# Mutating a minibinder against an aspartate aminotransferase family protein

A binder for this site had to cover nonpolar side chains on strands and loops while accommodating the arginines and other polar residues among them. Burying nonpolar surface is generally favorable, but any polar group that loses its water needs a replacement partner. The target was an aspartate aminotransferase family protein from Actinomycetota, possibly a single domain of it, and the binder was an 85-residue minibinder.

Target sequence: MEQTLAVAAGAEEAIGRLDYVEMVRPRQLSVVTFRRIGWTPQEYQEWSESLLRAHFAFVTPTRHGEETVARFAIVNPRTTREDIVAILETMA

Starting binder sequence: SNSPADQAMKQYFFNRVRAIFVNAIENDVKDKKIAKKLIKKVLKKIKKFYKETDYDSKDEKKFMEKLGPFMKKTFKLIDDVAANQ

The two are predicted to dock like this:
Amino acid sequence: MEQTLAVAAGAEEAIGRLDYVEMVRPRQLSVVTFRRIGWTPQEYQEWSESLLRAHFAFVTPTRHGEETVARFAIVNPRTTREDIVAILETMA
Amino acid sequence: SNSPADQAMKQYFFNRVRAIFVNAIENDVKDKKIAKKLIKKVLKKIKKFYKETDYDSKDEKKFMEKLGPFMKKTFKLIDDVAANQ
């Protein structure tokens, strides 16, 4: 079972390798805040609503300054890096 | 479930939830008086939710269906306070 902090670090690393997302600030414990490049607030809203309620991460858009951005809150110790990569792929 | 393993897992979830929200408040709520007050309020909400919500490892989906809305509401409370200071 991976710890939530290790999975969050892996999420940060995966975001750093993708060209359509980027971190907006260093992760804070198991909360990962990042943007999907070019998305509007409506696109974040539709994306977060279209995701099945994830048993492994909670996706809640938030504000970074005046910008709407994505936020993962990883609390389930059973969450894997594969789970996170799958969510990121829905954002491509 | 009252099993020791289920109670330990429930405690782990709420330790994580507590840490996440306290950290978010400390980072996002600039006025320290407001932040301390909000932390106390959020800790009370977490304690109440912990006492009222059952965790059963055989049906973790049911627990997550309750935890999800709680997390969303609590983040919204924090975000609203941060935006309004």

All structures and outcomes here were computed, and none was measured.

In the starting model, binder helix 1 lay along target Gln28, Leu29, Val31 and the loop from Val75 to Pro77. Helix 3 crossed target His55, Phe58, Thr60, Thr62, Arg71 and Ala73. Binder Asp28, Glu60 and Asp79 formed salt bridges with target Arg25, Arg78 and Arg71, respectively. Each candidate carried one mutation, chosen by a script, and was compared with the reference, meaning the best design up to that point.

## 1. Asn27Val

With Asn27Val in the binder, the complex was predicted to be about as stable as before. Asn27, on helix 1, rested against target Gln28, and valine did the same. The contact appeared to require no amide group, so a nonpolar side chain of similar size could substitute. The starting design remained the reference.

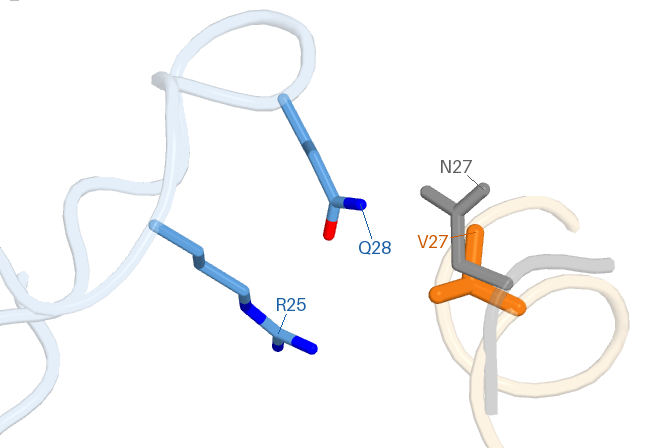
Asn27Val is shown with target Arg25 and Gln28, with the old side chain in gray, the new one in orange and target residues in blue. Here and below, any dashes link polar atoms that lie close in one sampled model; a bond that most other predictions lack is treated as absent in the text.

## 2. Pro69Lys

The Pro69Lys candidate behaved in the model as a binder roughly equivalent to the reference. Neither proline nor lysine at this helix 3 position made a persistent contact with the target. Replacing a proline can relax a helix, and binder Met71 did gain a contact with target Val75, but no clear benefit followed. The mutation was not kept.

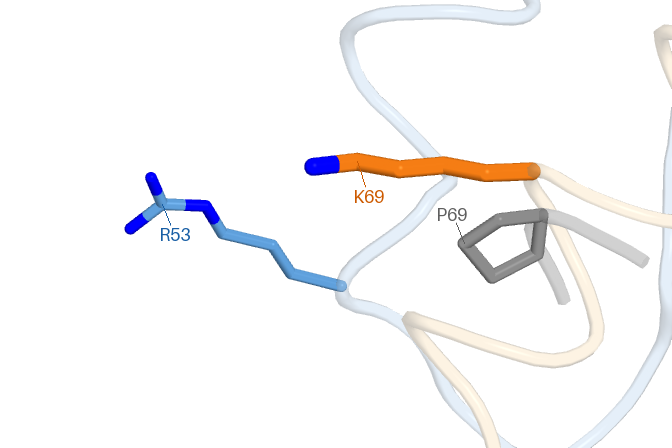
Pro69Lys is shown with target Arg53.

## 3. Leu67Glu

For Leu67Glu, predicted binding suffered. Leu67, on helix 3, had lain against the ring of target Phe58. The candidate could not be placed reliably on the target, so the contacts of glutamate were unknown. A plausible cause was the cost of stripping water from a carboxylate beside a nonpolar ring. Leucine was retained.

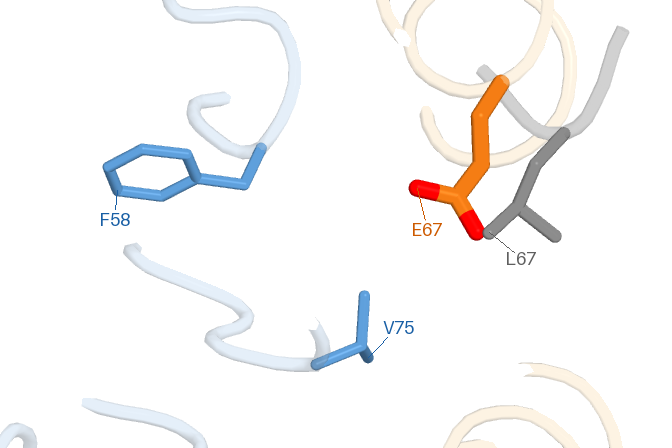
Leu67Glu is shown with target Phe58 and Val75.

## 4. Ile20Met

The Ile20Met candidate was predicted to bind less tightly than the reference. Ile20, on helix 1, had contacted the strand residue Val31 of the target, whereas the methionine variant yielded no dependable binding geometry. Both side chains are hydrophobic, which suggested that shape mattered: a flexible, unbranched chain may not reproduce the fit of a compact, branched one. The reference was unchanged.

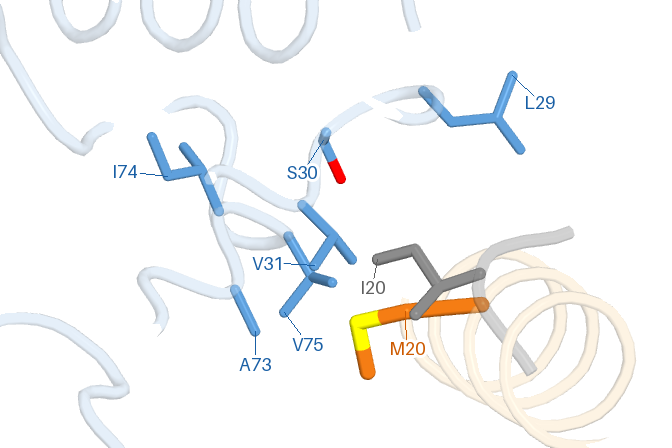
Ile20Met is shown with nearby target residues, including Leu29, Val31 and Val75.

## 5. Ala24Gln

With Ala24Gln introduced, the reference was outperformed in predicted binding. Ala24, on helix 1, had made no lasting contact with the target, while glutamine formed a hydrogen bond with target Gln28. Its added length and neutral amide probably let it use a polar partner that a methyl group could not. This candidate became the reference.

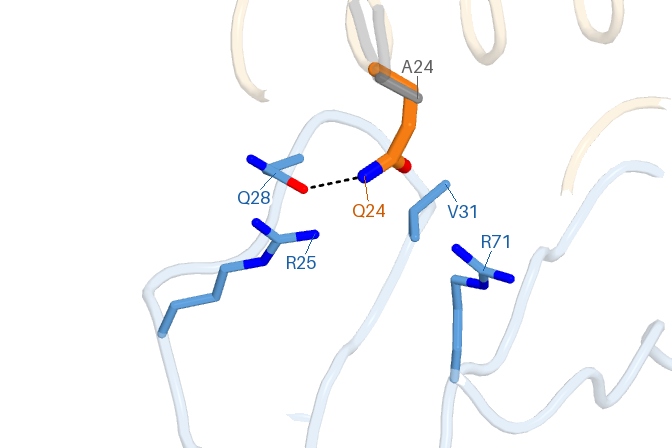
Ala24Gln is shown with target Arg25, Gln28, Val31 and Arg71.

## 6. Asp79Lys

Once the binder acquired Asp79Lys, the complex was predicted to be far less stable. Asp79, on helix 3, had made a hydrogen bond with target Thr62 and a salt bridge with target Arg71. The lysine variant gave no trustworthy arrangement of the complex. Reversing the charge presumably removed the ion pair and brought like charges together. Aspartate was retained.

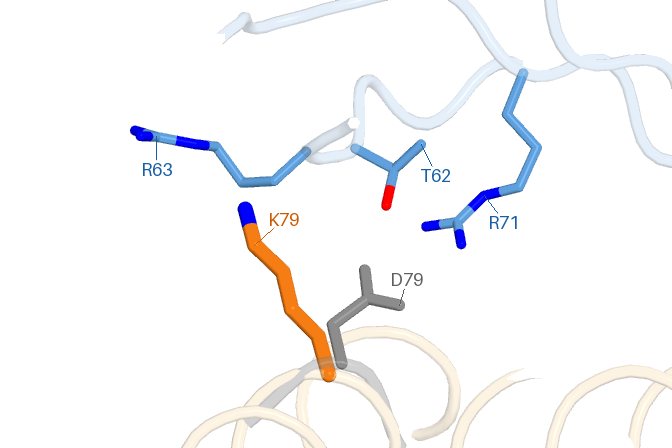
Asp79Lys is shown with target Thr62, Arg63 and Arg71, with the variant superimposed on the earlier design's pose.

## 7. Ile20Ala

The Ile20Ala candidate was modelled as a weaker binder than the reference. Where isoleucine had sat against target Val31, alanine only grazed Ser30, Val31 and Val75. Binder Val17 and Met71 gained contacts with target Val75, but these did not compensate. Alanine probably left the space underfilled, and together with the methionine result this pointed to a need for both bulk and a particular shape. Isoleucine stayed.

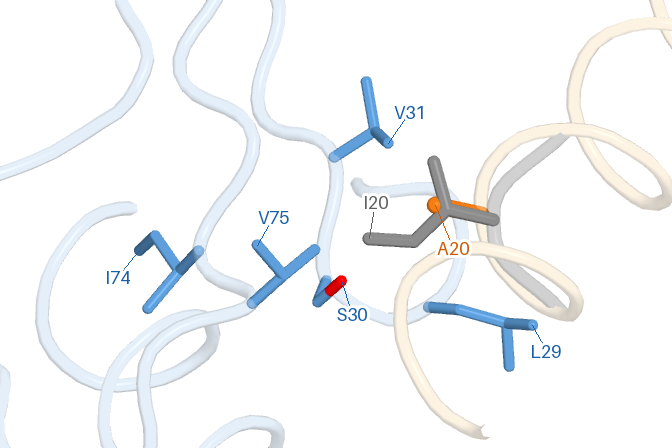
Ile20Ala is shown with nearby target residues, including Ser30, Val31 and Val75.

## 8. Leu67Phe

In the case of Leu67Phe, predicted binding was essentially unaffected. Leucine had contacted target Phe58, whereas phenylalanine lay against target Val75, and binder Met64 lost its own contact with Phe58. The larger side chain seemed to trade one set of hydrophobic contacts for another. Given the glutamate result, nonpolar character appeared more important here than exact shape. The mutation was not adopted.

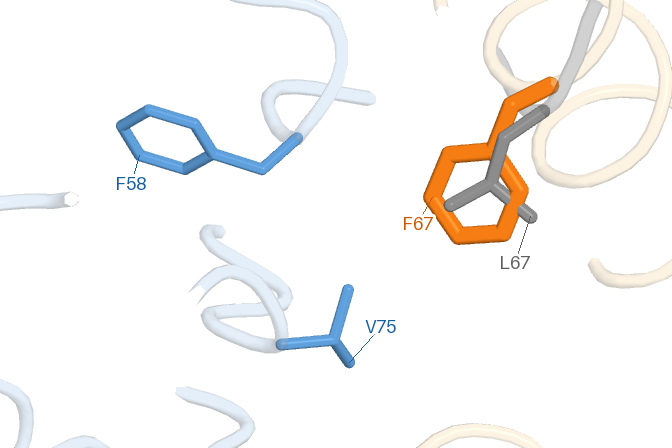
Leu67Phe is shown with target Phe58 and Val75.

## 9. Met71Asp

The Met71Asp candidate was predicted to bind far less tightly than the reference. Met71, one turn along helix 3 from Leu67, had also covered target Phe58, but aspartate made no sustained contact with the target. Binder Val17 gained a contact with target Val75, which did not offset the loss. The short, charged side chain probably gave up hydrophobic burial and was poorly suited to its nonpolar surroundings. Methionine was retained.

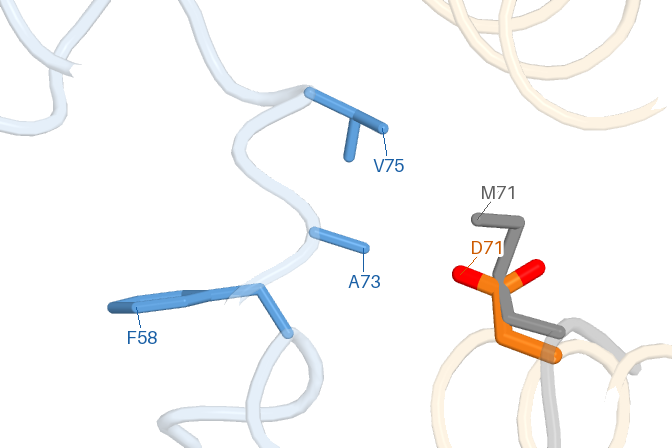
Met71Asp is shown with target Phe58, Ala73 and Val75.

## 10. Asp79Trp

With Asp79Trp in place, the reference remained by far the better binder in the prediction. The candidate could not be positioned with confidence, leaving nothing identifiable in place of the aspartate's bonds to target Thr62 and Arg71. Tryptophan is uncharged, so repulsion alone could not account for both results at this position. Loss of the carboxylate was the likely common cause, and the mutation was discarded.

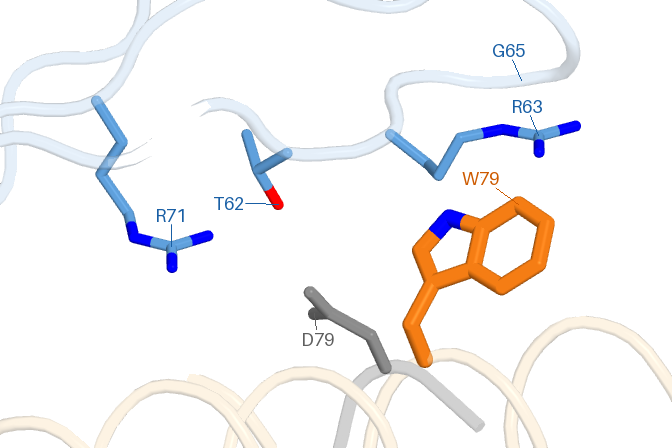
Asp79Trp is shown with target Thr62, Arg63, Gly65 and Arg71.

## 11. Arg16Val

After the Arg16Val mutation, the complex was predicted to be more stable. In the reference, Arg16 on helix 1 had contacted target Val75 and formed a hydrogen bond with target Thr4. Valine gave up that bond, kept the Val75 contact and added one with target Met1, which binder Ala19 now reached as well. A compact hydrophobic group probably suited these nonpolar neighbors better than a long, charged one. The candidate became the reference, carrying Gln24 and Val16.

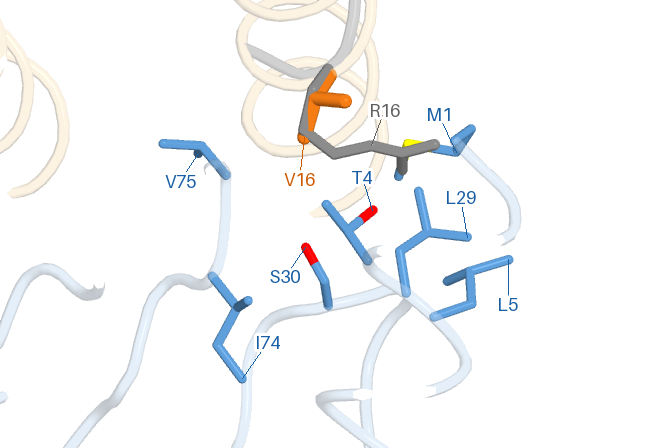
Arg16Val is shown with nearby target residues, including Met1, Thr4 and Val75.

## 12. Tyr12Lys

The Tyr12Lys candidate emerged from the calculation as an improved binder. Tyr12, on helix 1, had lain against target Met1 and Pro77, with hydrogen bonds to the Met1 backbone and to Gln3. Lysine merely brushed Pro77, so its own contacts did not explain the gain. However, binder Phe13 gained contact with target Pro77 and binder Val17 with target Val75, suggesting that removal of the ring let the helix settle against this loop. Lys12 joined Val16 and Gln24 in the new reference.

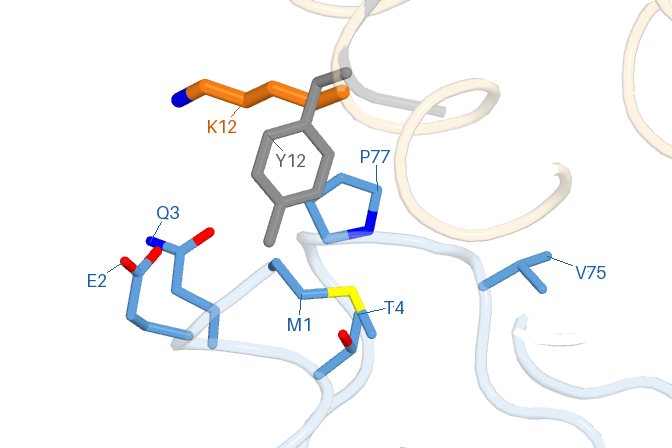
Tyr12Lys is shown with nearby target residues, including Met1, Gln3 and Pro77.

## 13. Gln24Asp

For Gln24Asp, predicted binding declined. In the current reference, Gln24 only skimmed target Arg71, and its earlier hydrogen bond to Gln28 was not evident. Aspartate made a similarly marginal contact with target Arg25, without a salt bridge. These contacts did little to explain the decline. Glutamine's advantage over both alanine and aspartate may have reflected its greater reach, and it was retained.

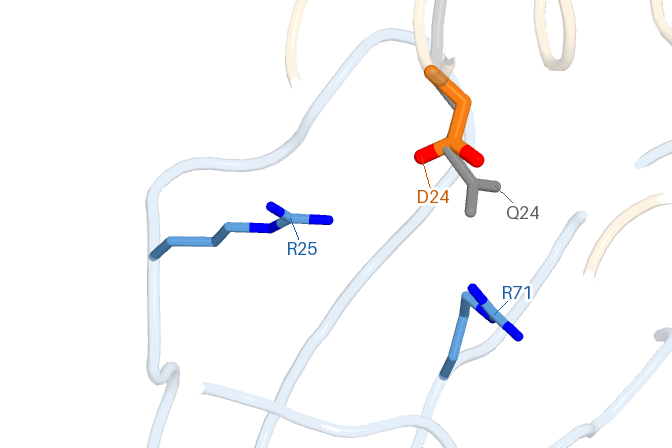
Gln24Asp is shown with target Arg25 and Arg71.

## 14. Phe13Tyr

The Phe13Tyr candidate was expected to bind less tightly than the reference. Phe13, on helix 1, lay against target Val75, Asn76 and Pro77. Tyrosine preserved these contacts and added a hydrogen bond with Asn76, so the contacts alone did not account for the outcome. Partly burying the hydroxyl may have cost more than the new bond returned. Phenylalanine stayed.

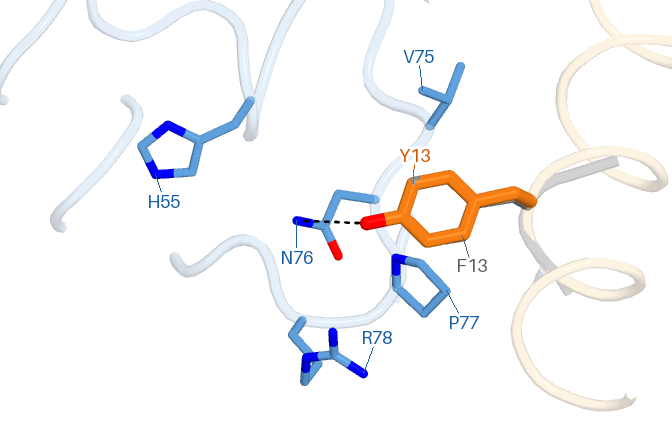
Phe13Tyr is shown with nearby target residues, including Val75, Asn76 and Pro77.

## 15. Lys12Phe

With Lys12Phe introduced, the reference remained the better predicted binder. Lysine had been at the very edge of target Pro77, whereas phenylalanine lay against Met1, Thr4 and Pro77. Binder Val17 meanwhile lost its contact with target Val75. As with tyrosine, an aromatic ring here may have gained local contacts at the expense of how the helix was seated. The Val17 contact was not sufficient in itself, having also appeared in the weaker Ile20Ala and Met71Asp models. Lysine was retained.

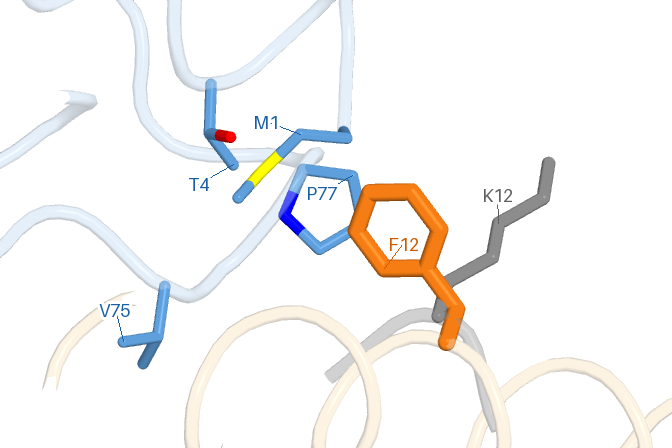
Lys12Phe is shown with target Met1, Thr4, Val75 and Pro77.

## 16. Asp79Trp

When Asp79Trp was applied to the reference that now carried Lys12 and Val16, the complex was predicted to be far less stable. The bonds to target Thr62 and Arg71 disappeared, and tryptophan only grazed target Arg63 and Gly65. Binder Met64 lost its contacts with target His55 and Phe58, and binder Leu67 also left Phe58, although Met71 gained a contact with target Val75. These changes suggested that the aspartate helped hold much of helix 3 in position. The mutation was not kept.

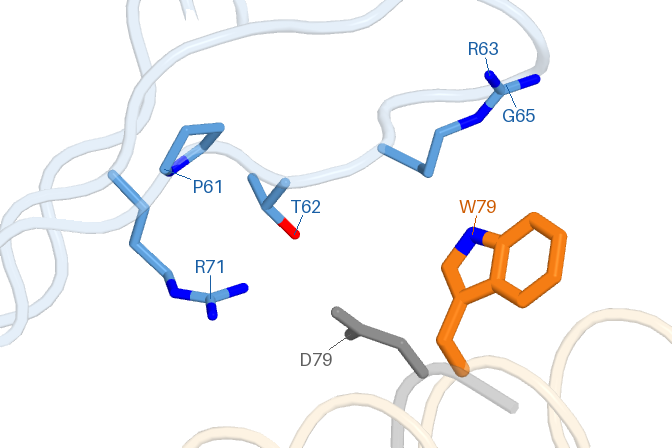
Asp79Trp is shown with nearby target residues, including Thr62, Arg63, Gly65 and Arg71.

## The final design

The best design overall was candidate 12, which combined Ala24Gln, Arg16Val and Tyr12Lys. It was predicted to bind far better than the starting design, and its interface was modelled with confidence. Of the mutated residues, only Val16 made steady contacts in the final model, with target Met1, Thr4 and Val75.

Final binder sequence: SNSPADQAMKQKFFNVVRAIFVNQIENDVKDKKIAKKLIKKVLKKIKKFYKETDYDSKDEKKFMEKLGPFMKKTFKLIDDVAANQ

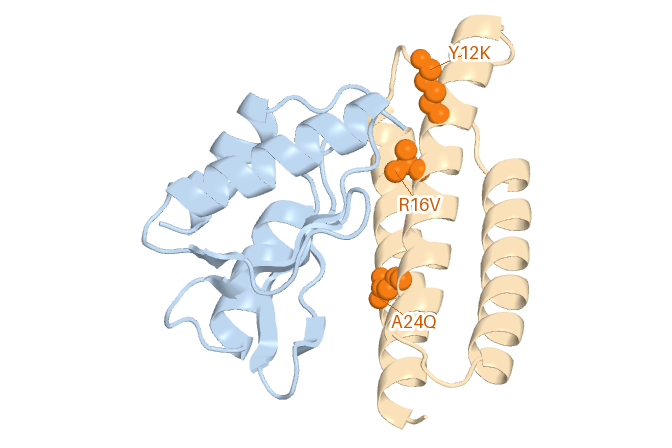
The final complex is shown with the target in pale blue, the binder in pale orange and the side chains that differ from the start as orange spheres.

## What the predictions favored at this site

On binder helix 3, the predictions strongly favored aspartate at position 79, paired with target Thr62 and Arg71, over either a positive or a bulky aromatic replacement. They also favored nonpolar side chains at positions 67 and 71 near target Phe58, with leucine and phenylalanine about equivalent at 67.

On helix 1, they favored phenylalanine at 13 against the Val75 to Pro77 loop, compact valine at 16, and branched isoleucine at 20 against target Val31. At the margins, lysine was preferred at 12 and glutamine at 24, while the mutations at 27 and 69 made little difference.

Binder Met9, Val17, Asn23, Met64 and Phe75 also contacted the target, and Asp28 and Glu60 kept their salt bridges with target Arg25 and Arg78, but none of these positions was varied.

The changes to avoid, according to the predictions, were loss of the carboxylate at 79, acidic residues at 24, 67 or 71, a smaller or unbranched side chain at 20, a ring hydroxyl at 13 and an aromatic ring at 12.